# Side-chain swaps in an antibody Fv against a ubiquitin-like domain

A surface that mixes arginines, glycine-containing loops and a tryptophan asks a binder to accommodate charge, exposed backbone and an aromatic ring at once. Here that surface belongs to a ubiquitin-like domain-containing protein from *Lolium multiflorum*, and the binder is an antibody Fv.

Target: MSDRQRVKEEADDGLITIKVQDTDRFRVSYTMRKTDRLQALIDFYYARKPSVTRGSGRFLVDGARMQGWKTPADFNMEDGDEVDVFTDLVGGGGSTTACSMPEQPE

Starting Fv: VH: QVQLVESGGGVVKPGGSLRVSCVVSGFTFSRYDMHWVRQAPGKGLEWVSSIDSFGGTINYAESVKGRFTISRDNAKNSLYLQMNSLRAEDTAVYYCARTDGEYYDLELLDPWGQGTLVTVSS VL: QAVVTQPPSVSGAPGQRVIISCTGSGSNIGDSSPVHWYQQLPGTAPKLLIYGDDERPSGVPDRFSGSKSGTSASLAITGLQAEDEADYYCQSPIEDGVTVFGGGTKLTVL

Co-folded model of the target and the binder:
């Protein structure tokens, strides 16, 4: 039988859940370590909202520009903190074709 | 197709001024940060300057600070580098490069232009 | 500008493996800093070869691979071919909009 006191520390393992929201009322949550690159959160957002052209969003945490190569720790993020995504074309463009080839230069 | 085309290179005397330009096409210029990178003949790549997509954040290498001015005109799809008080060591091919804001936020540089040569010579 | 260290040259025979190192300090390349690699063929502009330490853009053969451990990164080229003869540069961001290149490595195919 596991000691209940040991179980408490999984939430203290540097994992946080970040609320991601955009200007189109889209909301998702993403759980990651405070020491991992935020690129994973950015990739997750685009995978969950293919109607937004990859790279067209600007990600902000507390009004500061969020770089994908930085970590939640670099921004002093805590569990339940929010990331805002702003796209230039609210509600997507007129085209329904999503760019599905993230490494493809056209 | 994505294209970056530099122009405005030439021969200039020490202490002179020159403006190089980069005209872009094939992507929404106003969404990307841009960089200037130079390469002296037979030498390696040297980062020179960057400007964010809004024009609000600008950075310079110490070697050019106070002498070079980066700017952009999003309506004209154009990036500029005004070079003043030029020195012999500024002789280089000047490349413009786009950041990866479209695909990843890792601040890689892709693509690059083909460069424009600036020669500072007596 | 501060220069991250690369060997000035490496060489190998066709079919062999070469490794190009890219070493910074904590002030240039930290544990979370991405390292990107560029190939520059003679007389041409640099082209992205590897990004984010180890990711390969479409069209780059899998005989090119990258890795990173702490403040040091490596580019490995296996199955060396004559067309690989080029200059190779590593690059890593230091701060938002501020970046650094390694000094470059000339690869000679014997």
């Amino acid at each position: 039988m596991s000691d209940r006191q040991r179980v408490k520390e999984e939430a203290d393992d540097g994992l946080i859940t970040i609320k991601v929201q955009d200007t189109d009322r889209f909301r998702v949550s993403y759980t990651m370590r405070k020491t991992d690159r935020l690129q994973a959160l950015i990739d997750f957002y685009y995978a969950r909202k293919p109607s937004v052209t990859r790279g067209s969003g600007r990600f902000l945490v507390d009004g500061a520009r969020m770089q994908g190569w930085k970590t939640p720790a670099d921004f002093n993020m805590e569990d339940g903190d929010e990331v805002d995504v702003f796209t230039d074309l609210v509600g997507g463009g007129g085209s329904t074709t999503a760019c599905s080839m993230p490494e493809q230069p056209e | 197709q994505v294209q970056l085309v530099e122009s405005g290179g030439g021969v200039v005397k020490p202490g002179g001024s020159l403006r190089v330009s980069c005209v872009v096409s094939g992507f929404t210029f106003s969404r990307y940060d841009m960089h200037w990178v130079r390469q002296a003949p037979g030498k390696g790549l040297e980062w020179v300057s960057s400007i964010d997509s809004f024009g609000g954040t600008i950075n310079y290498a110490e070697s050019v600070k106070g002498r070079f001015t980066i700017s952009r005109d999003n309506a004209k799809n154009s990036l500029y580098l005004q070079m003043n008080s030029l020195r012999a060591e500024d002789t280089a091919v000047y490349y413009c490069a786009r950041t990866d804001g479209e695909y990843y936020d890792l601040e890689l540089l892709d693509p690059w232009g083909q460069g424009t040569l600036v020669t500072v010579s007596s | 500008q501060a220069v991250v260290t690369q060997p000035p040259s490496v060489s190998g025979a066709p079919g062999q493996r070469v490794i190009i190192s890219c070493t910074g300090s904590g002030s240039n390349i930290g544990d979370s800093s991405p390292v990107h690699w560029y190939q520059q063929l003679p007389g041409t502009a640099p082209k992205l070869l590897i990004y984010g330490d180890d990711e390969r853009p479409s069209g780059v053969p899998d005989r090119f691979s990258g890795s990173k451990s702490g403040t040091s990164a490596s580019l490995a080229i296996t199955g060396l071919q004559a067309e690989d003869e080029a200059d190779y540069y590593c690059q890593s961001p230091i701060e938002d909009g501020v970046t650094v290149f390694g000094g470059g490595t000339k690869l000679t195919v014997l």

All structures and outcomes are computed, not measured, and real binding may differ. H: and L: mark the binder's heavy and light chains, numbered sequentially rather than by an antibody scheme; target residues have no prefix. Each trial modifies the incumbent, the best design so far.

## CDR-H3 beside R54 and W69

Trial 1 swaps E to K at position H:107, with a predicted loss in affinity. The glutamate lies against W69 and hydrogen-bonds to it. Lysine cannot accept a bond from the indole, a possible cause, but the variant's placement is too uncertain to tell.

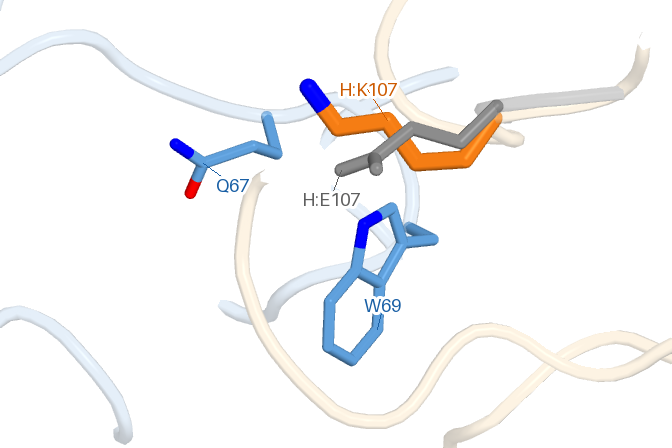
E to K at H:107, overlaid on the earlier pose near Q67 and W69, with the old side chain gray, the new orange and target residues blue. The close-ups each come from a single predicted structure, whose polar contacts are dashed; the text goes by what most predictions agree on, which may be fewer bonds.

Trial 2, Y to K at position H:103, gives a variant predicted to associate more readily than the incumbent. The tyrosine's backbone bonds to R54, whereas lysine only grazes Q39 and R54. The pose shifts and L:D96 loses its bond to Q67, so the contacts leave the gain unexplained. The swap is kept.

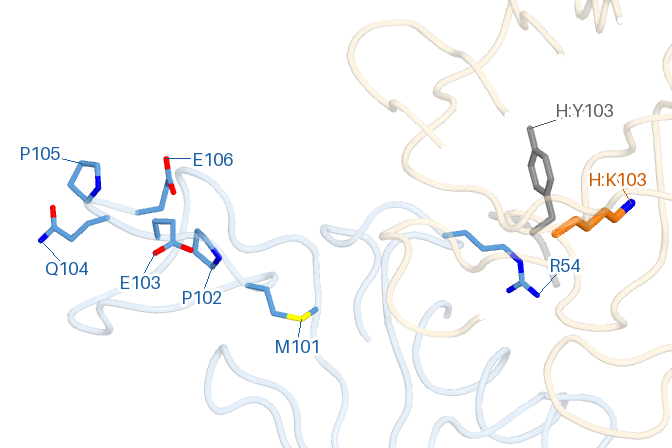
Y to K at H:103, with R54 and the stretch from M101 to E106.

In trial 3, D to G at position H:105 is expected to raise affinity, and is kept. Aspartate hydrogen-bonds with Q39, G68 and W69; glycine pairs backbone to backbone with both G68 and W69. Removing the side chain may let the main chains fit together better.

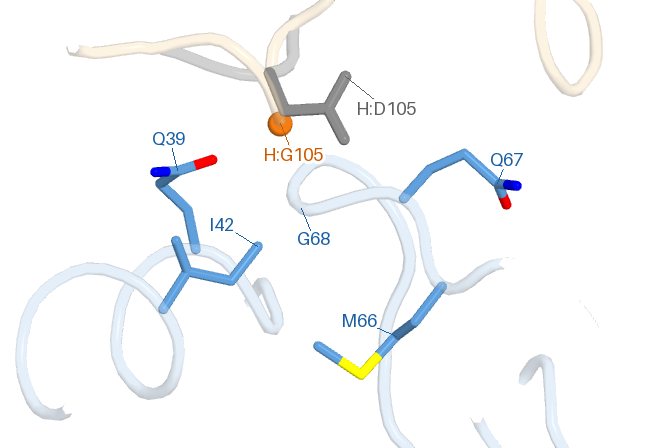
D to G at H:105, with Q39, I42 and G68.

## The flanking loops CDR-L1 and CDR-H2

Trial 4 combines S to F at position L:33 with P to Q at position L:34, and is predicted to bind far less tightly. In the incumbent, the serine's backbone bonds to R37 and the proline rests against W69. The variant cannot be placed reliably, and this trial cannot apportion the blame.

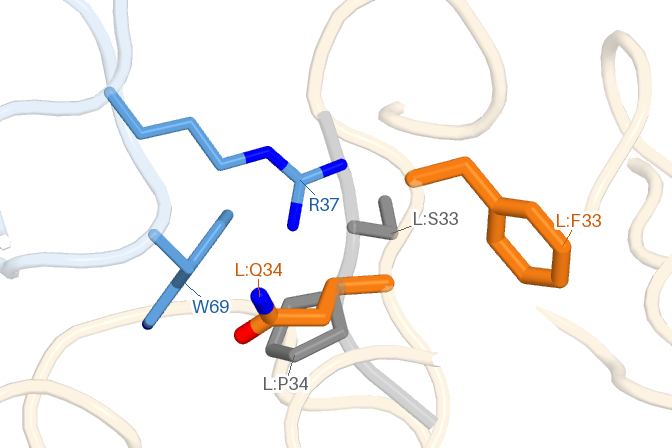
S to F at L:33 and P to Q at L:34, with R37 and W69.

Trial 5, T to I at position H:57 with G to K at position L:30, yields a firmer modelled grip. Neither original residue makes a consistent contact. In a shifted pose, isoleucine meets R65, lysine forms a salt bridge with D74, and H:Y104 trades R65 for Q39. Either swap could be responsible, and both carry forward.

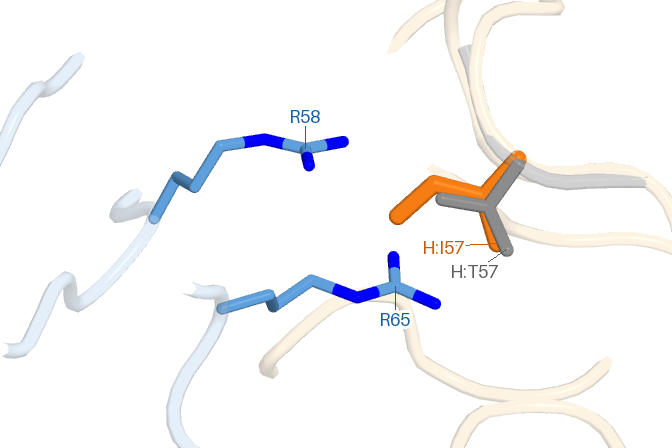
T to I at H:57 near R58 and R65, with the old binder overlaid on the new pose.

In trial 6, F to Y at position H:54 does essentially nothing to predicted binding. Either ring lies against R58, and the added hydroxyl gains no bond to the target. The incumbent stands.

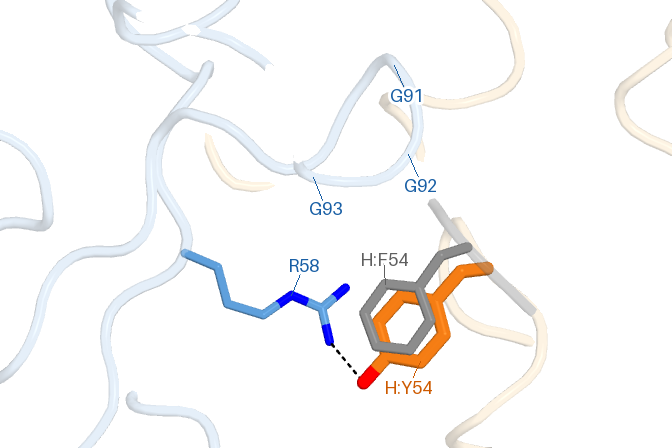
F to Y at H:54, with R58 and G91 to G93.

## The heavy chain around Q39, G55 and G68

Trial 7 swaps Y to N at position H:104, with no appreciable change in computed affinity, and is not kept. The tyrosine's backbone bond to Q39 gives way to faint contact with Q39 and I42, suggesting that the ring contributes little in this pose.

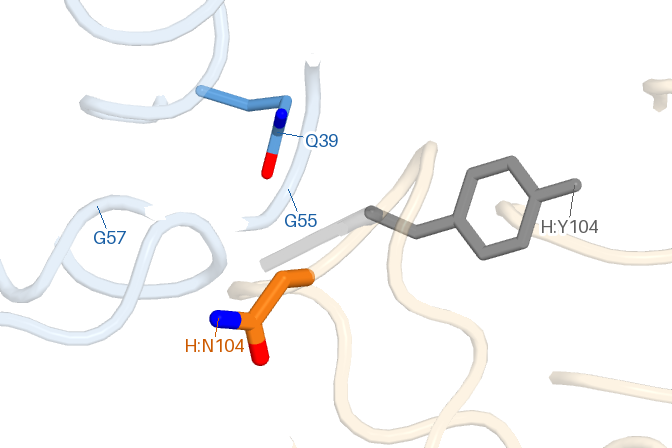
Y to N at H:104, with Q39, G55 and G57.

With G to S at position H:105, the trial 8 variant is predicted to associate less readily. Backbone pairing with G68 and W69 survives, but the bond to Q39 goes, and the shifted pose costs H:S53 and H:E102 their R58 contacts. Even a small side chain seems to disturb the loop, and glycine stays.

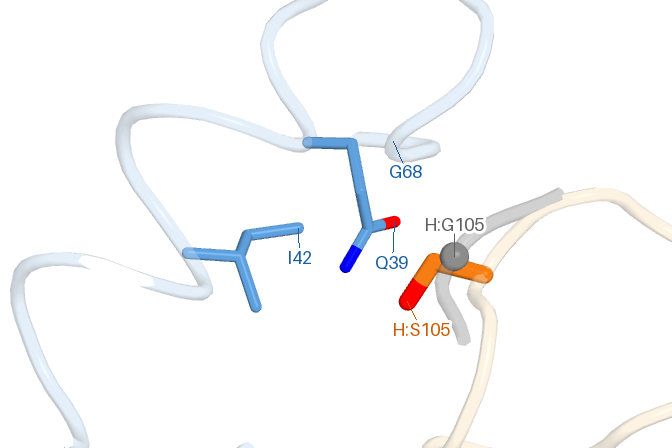
G to S at H:105, with Q39, I42 and G68.

In trial 9, R to T at position H:31 with L to E at position H:106 is expected to leave affinity about intact. Threonine gives up the salt bridge to D88, while glutamate touches W69 as leucine does. The pose shifts, and a new bridge from H:E102 to R54 may compensate. Neither swap is kept.

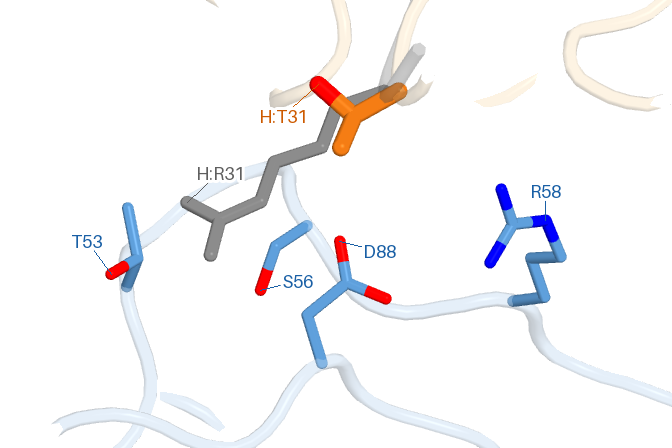
R to T at H:31, with S56, R58 and D88.

The trial 10 variant, L to W at position H:106, is predicted to bind far more tightly and becomes the incumbent. Leucine touches only W69, whereas tryptophan spans R37, Q39, G68 and W69 and hydrogen-bonds to Q39. Its broad ring and polar NH plausibly suit this partly polar patch. As the pose shifts, H:E102 bridges to R54 and H:D52 loses its bridge to R58.

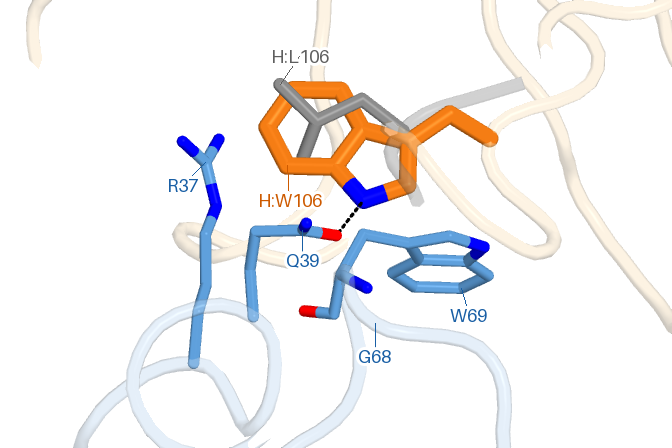
L to W at H:106, with R37, Q39, G68 and W69.

Trial 11, G to R at position H:101, yields a binder modelled to grip about as firmly. Glycine hardly reaches the target; arginine bonds to the backbone of G55 and S56. Its proximity to the positive R58, and loss of the H:E102 bridge to R54, may cancel that benefit. The incumbent stands.

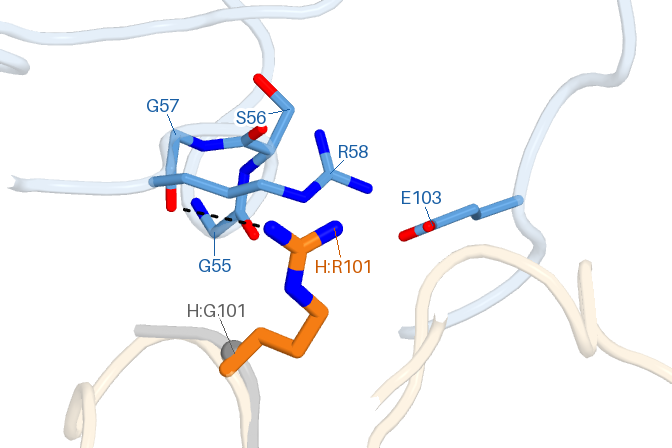
G to R at H:101, with G55, S56 and R58.

In trial 12, E to D at position H:102 makes essentially no difference to predicted binding, and is not kept. The shorter acid sits near the like-charged D43 but preserves the R54 salt bridge and the backbone bond to Q39, which appears sufficient.

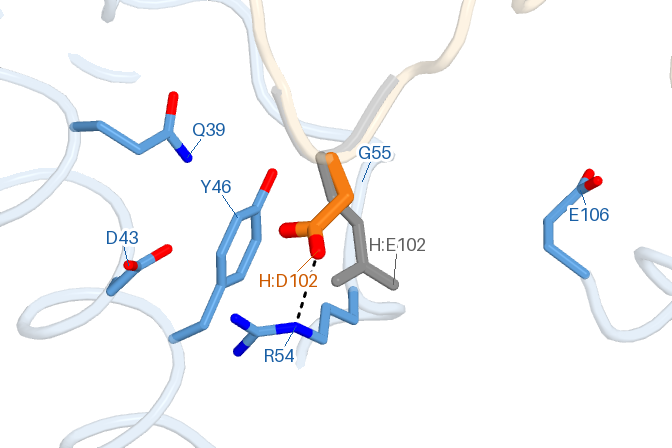
E to D at H:102, with Q39, D43 and R54.

## The R58 and R65 side and the base of CDR-H3

Trial 13 pairs S to D at position H:53 with G to A at position H:105, for a large predicted loss in affinity. Aspartate turns a faint R58 contact into a salt bridge. However, the pose shifts, the H:105 backbone bonds to G68 instead of W69, and H:Y104 loses M66 and G68. Trial 8 makes alanine the likelier cause, though neither swap is isolated. Both are dropped.

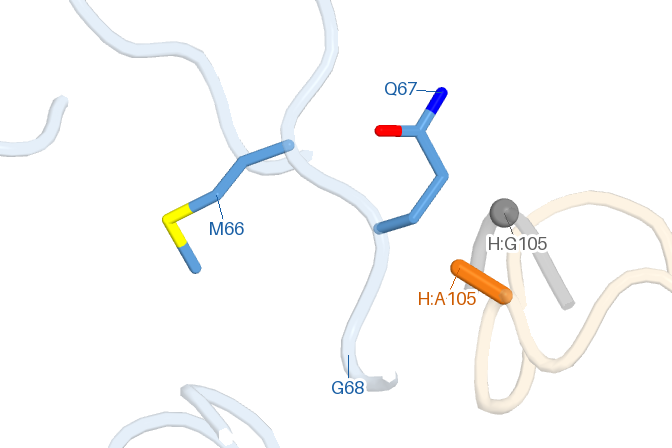
G to A at H:105, with M66, Q67 and G68.

With D to F at position H:33, the trial 14 variant is predicted to associate less readily. The ring touches R65 but cannot replace the aspartate's salt bridge, and L:K30 also loses its bridge to D74. R65 appears to favor a countercharge here, and aspartate stays.

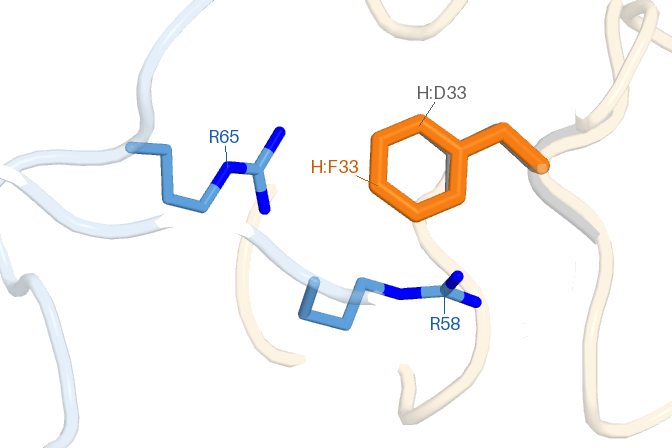
D to F at H:33 near R58 and R65, with the old binder overlaid on the new pose.

In trial 15, R to V at position H:98 is expected to leave affinity largely intact. Neither residue engages the target consistently, which probably explains the indifference. The incumbent stands.

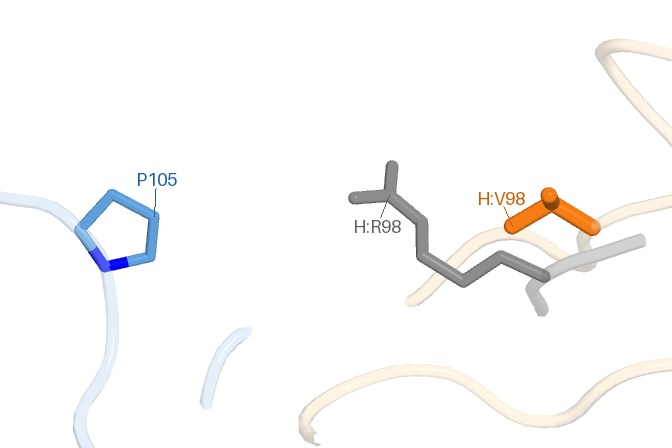
R to V at H:98, with P105.

## CDR-L1 beside R37 and W69

The trial 16 variant, P to N at position L:34, is predicted to bind far less tightly and is dropped. No dependable pose emerges, so its contacts are unknown. Together with trial 4, this suggests that a polar amide cannot replace proline, whose ring meets W69 and may also stiffen the loop.

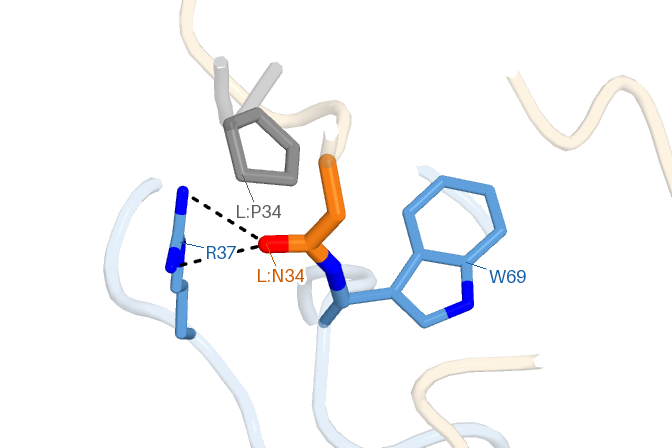
P to N at L:34, with R37 and W69.

Trial 17, S to Q at position L:32, yields about the same modelled grip and is not kept. Glutamine retains the backbone bond to R37, trades serine's bond to W69 for contact with W69 and T71, and hydrogen-bonds to D74. L:E95 gains a salt bridge to K70 while L:K30 loses its own to D74, so the changes may balance.

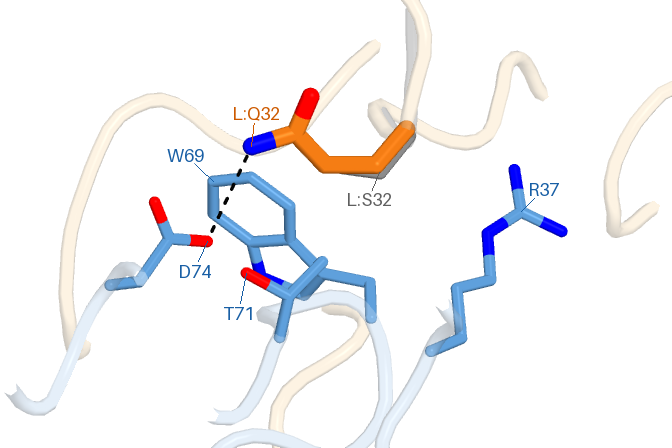
S to Q at L:32, with R37, W69, T71 and D74.

## The whole interface

The best design is the trial 10 variant, predicted to bind far better than the start. It carries H:I57, H:K103, H:G105, H:W106 and L:K30.

Final Fv: VH: QVQLVESGGGVVKPGGSLRVSCVVSGFTFSRYDMHWVRQAPGKGLEWVSSIDSFGGIINYAESVKGRFTISRDNAKNSLYLQMNSLRAEDTAVYYCARTDGEKYGWELLDPWGQGTLVTVSS VL: QAVVTQPPSVSGAPGQRVIISCTGSGSNIKDSSPVHWYQQLPGTAPKLLIYGDDERPSGVPDRFSGSKSGTSASLAITGLQAEDEADYYCQSPIEDGVTVFGGGTKLTVL

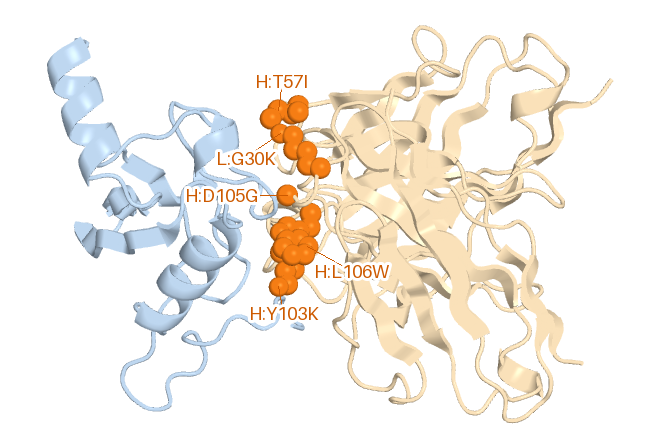
The final complex, with the target pale blue, the binder pale orange and side chains that differ from the start as orange spheres.

The predictions favor a binder built around W69 and the adjoining backbone. They call for tryptophan at H:106 to cover R37, Q39, G68 and W69, glycine at H:105 for main-chain bonding, and proline at L:34 against W69. Around this core they favor aspartate at H:33 opposite R65, isoleucine at H:57 and lysine at L:30 as a pair, and, for unclear reasons, lysine over tyrosine at H:103.

They disfavor side chains at H:105, polar amides at L:34, charge reversal at H:107 and phenylalanine in place of the H:33 acid. The single swaps tried at H:54, H:98, H:101, H:102, H:104 and L:32 are roughly neutral, even where they add contacts, so each new contact should be weighed against those it displaces.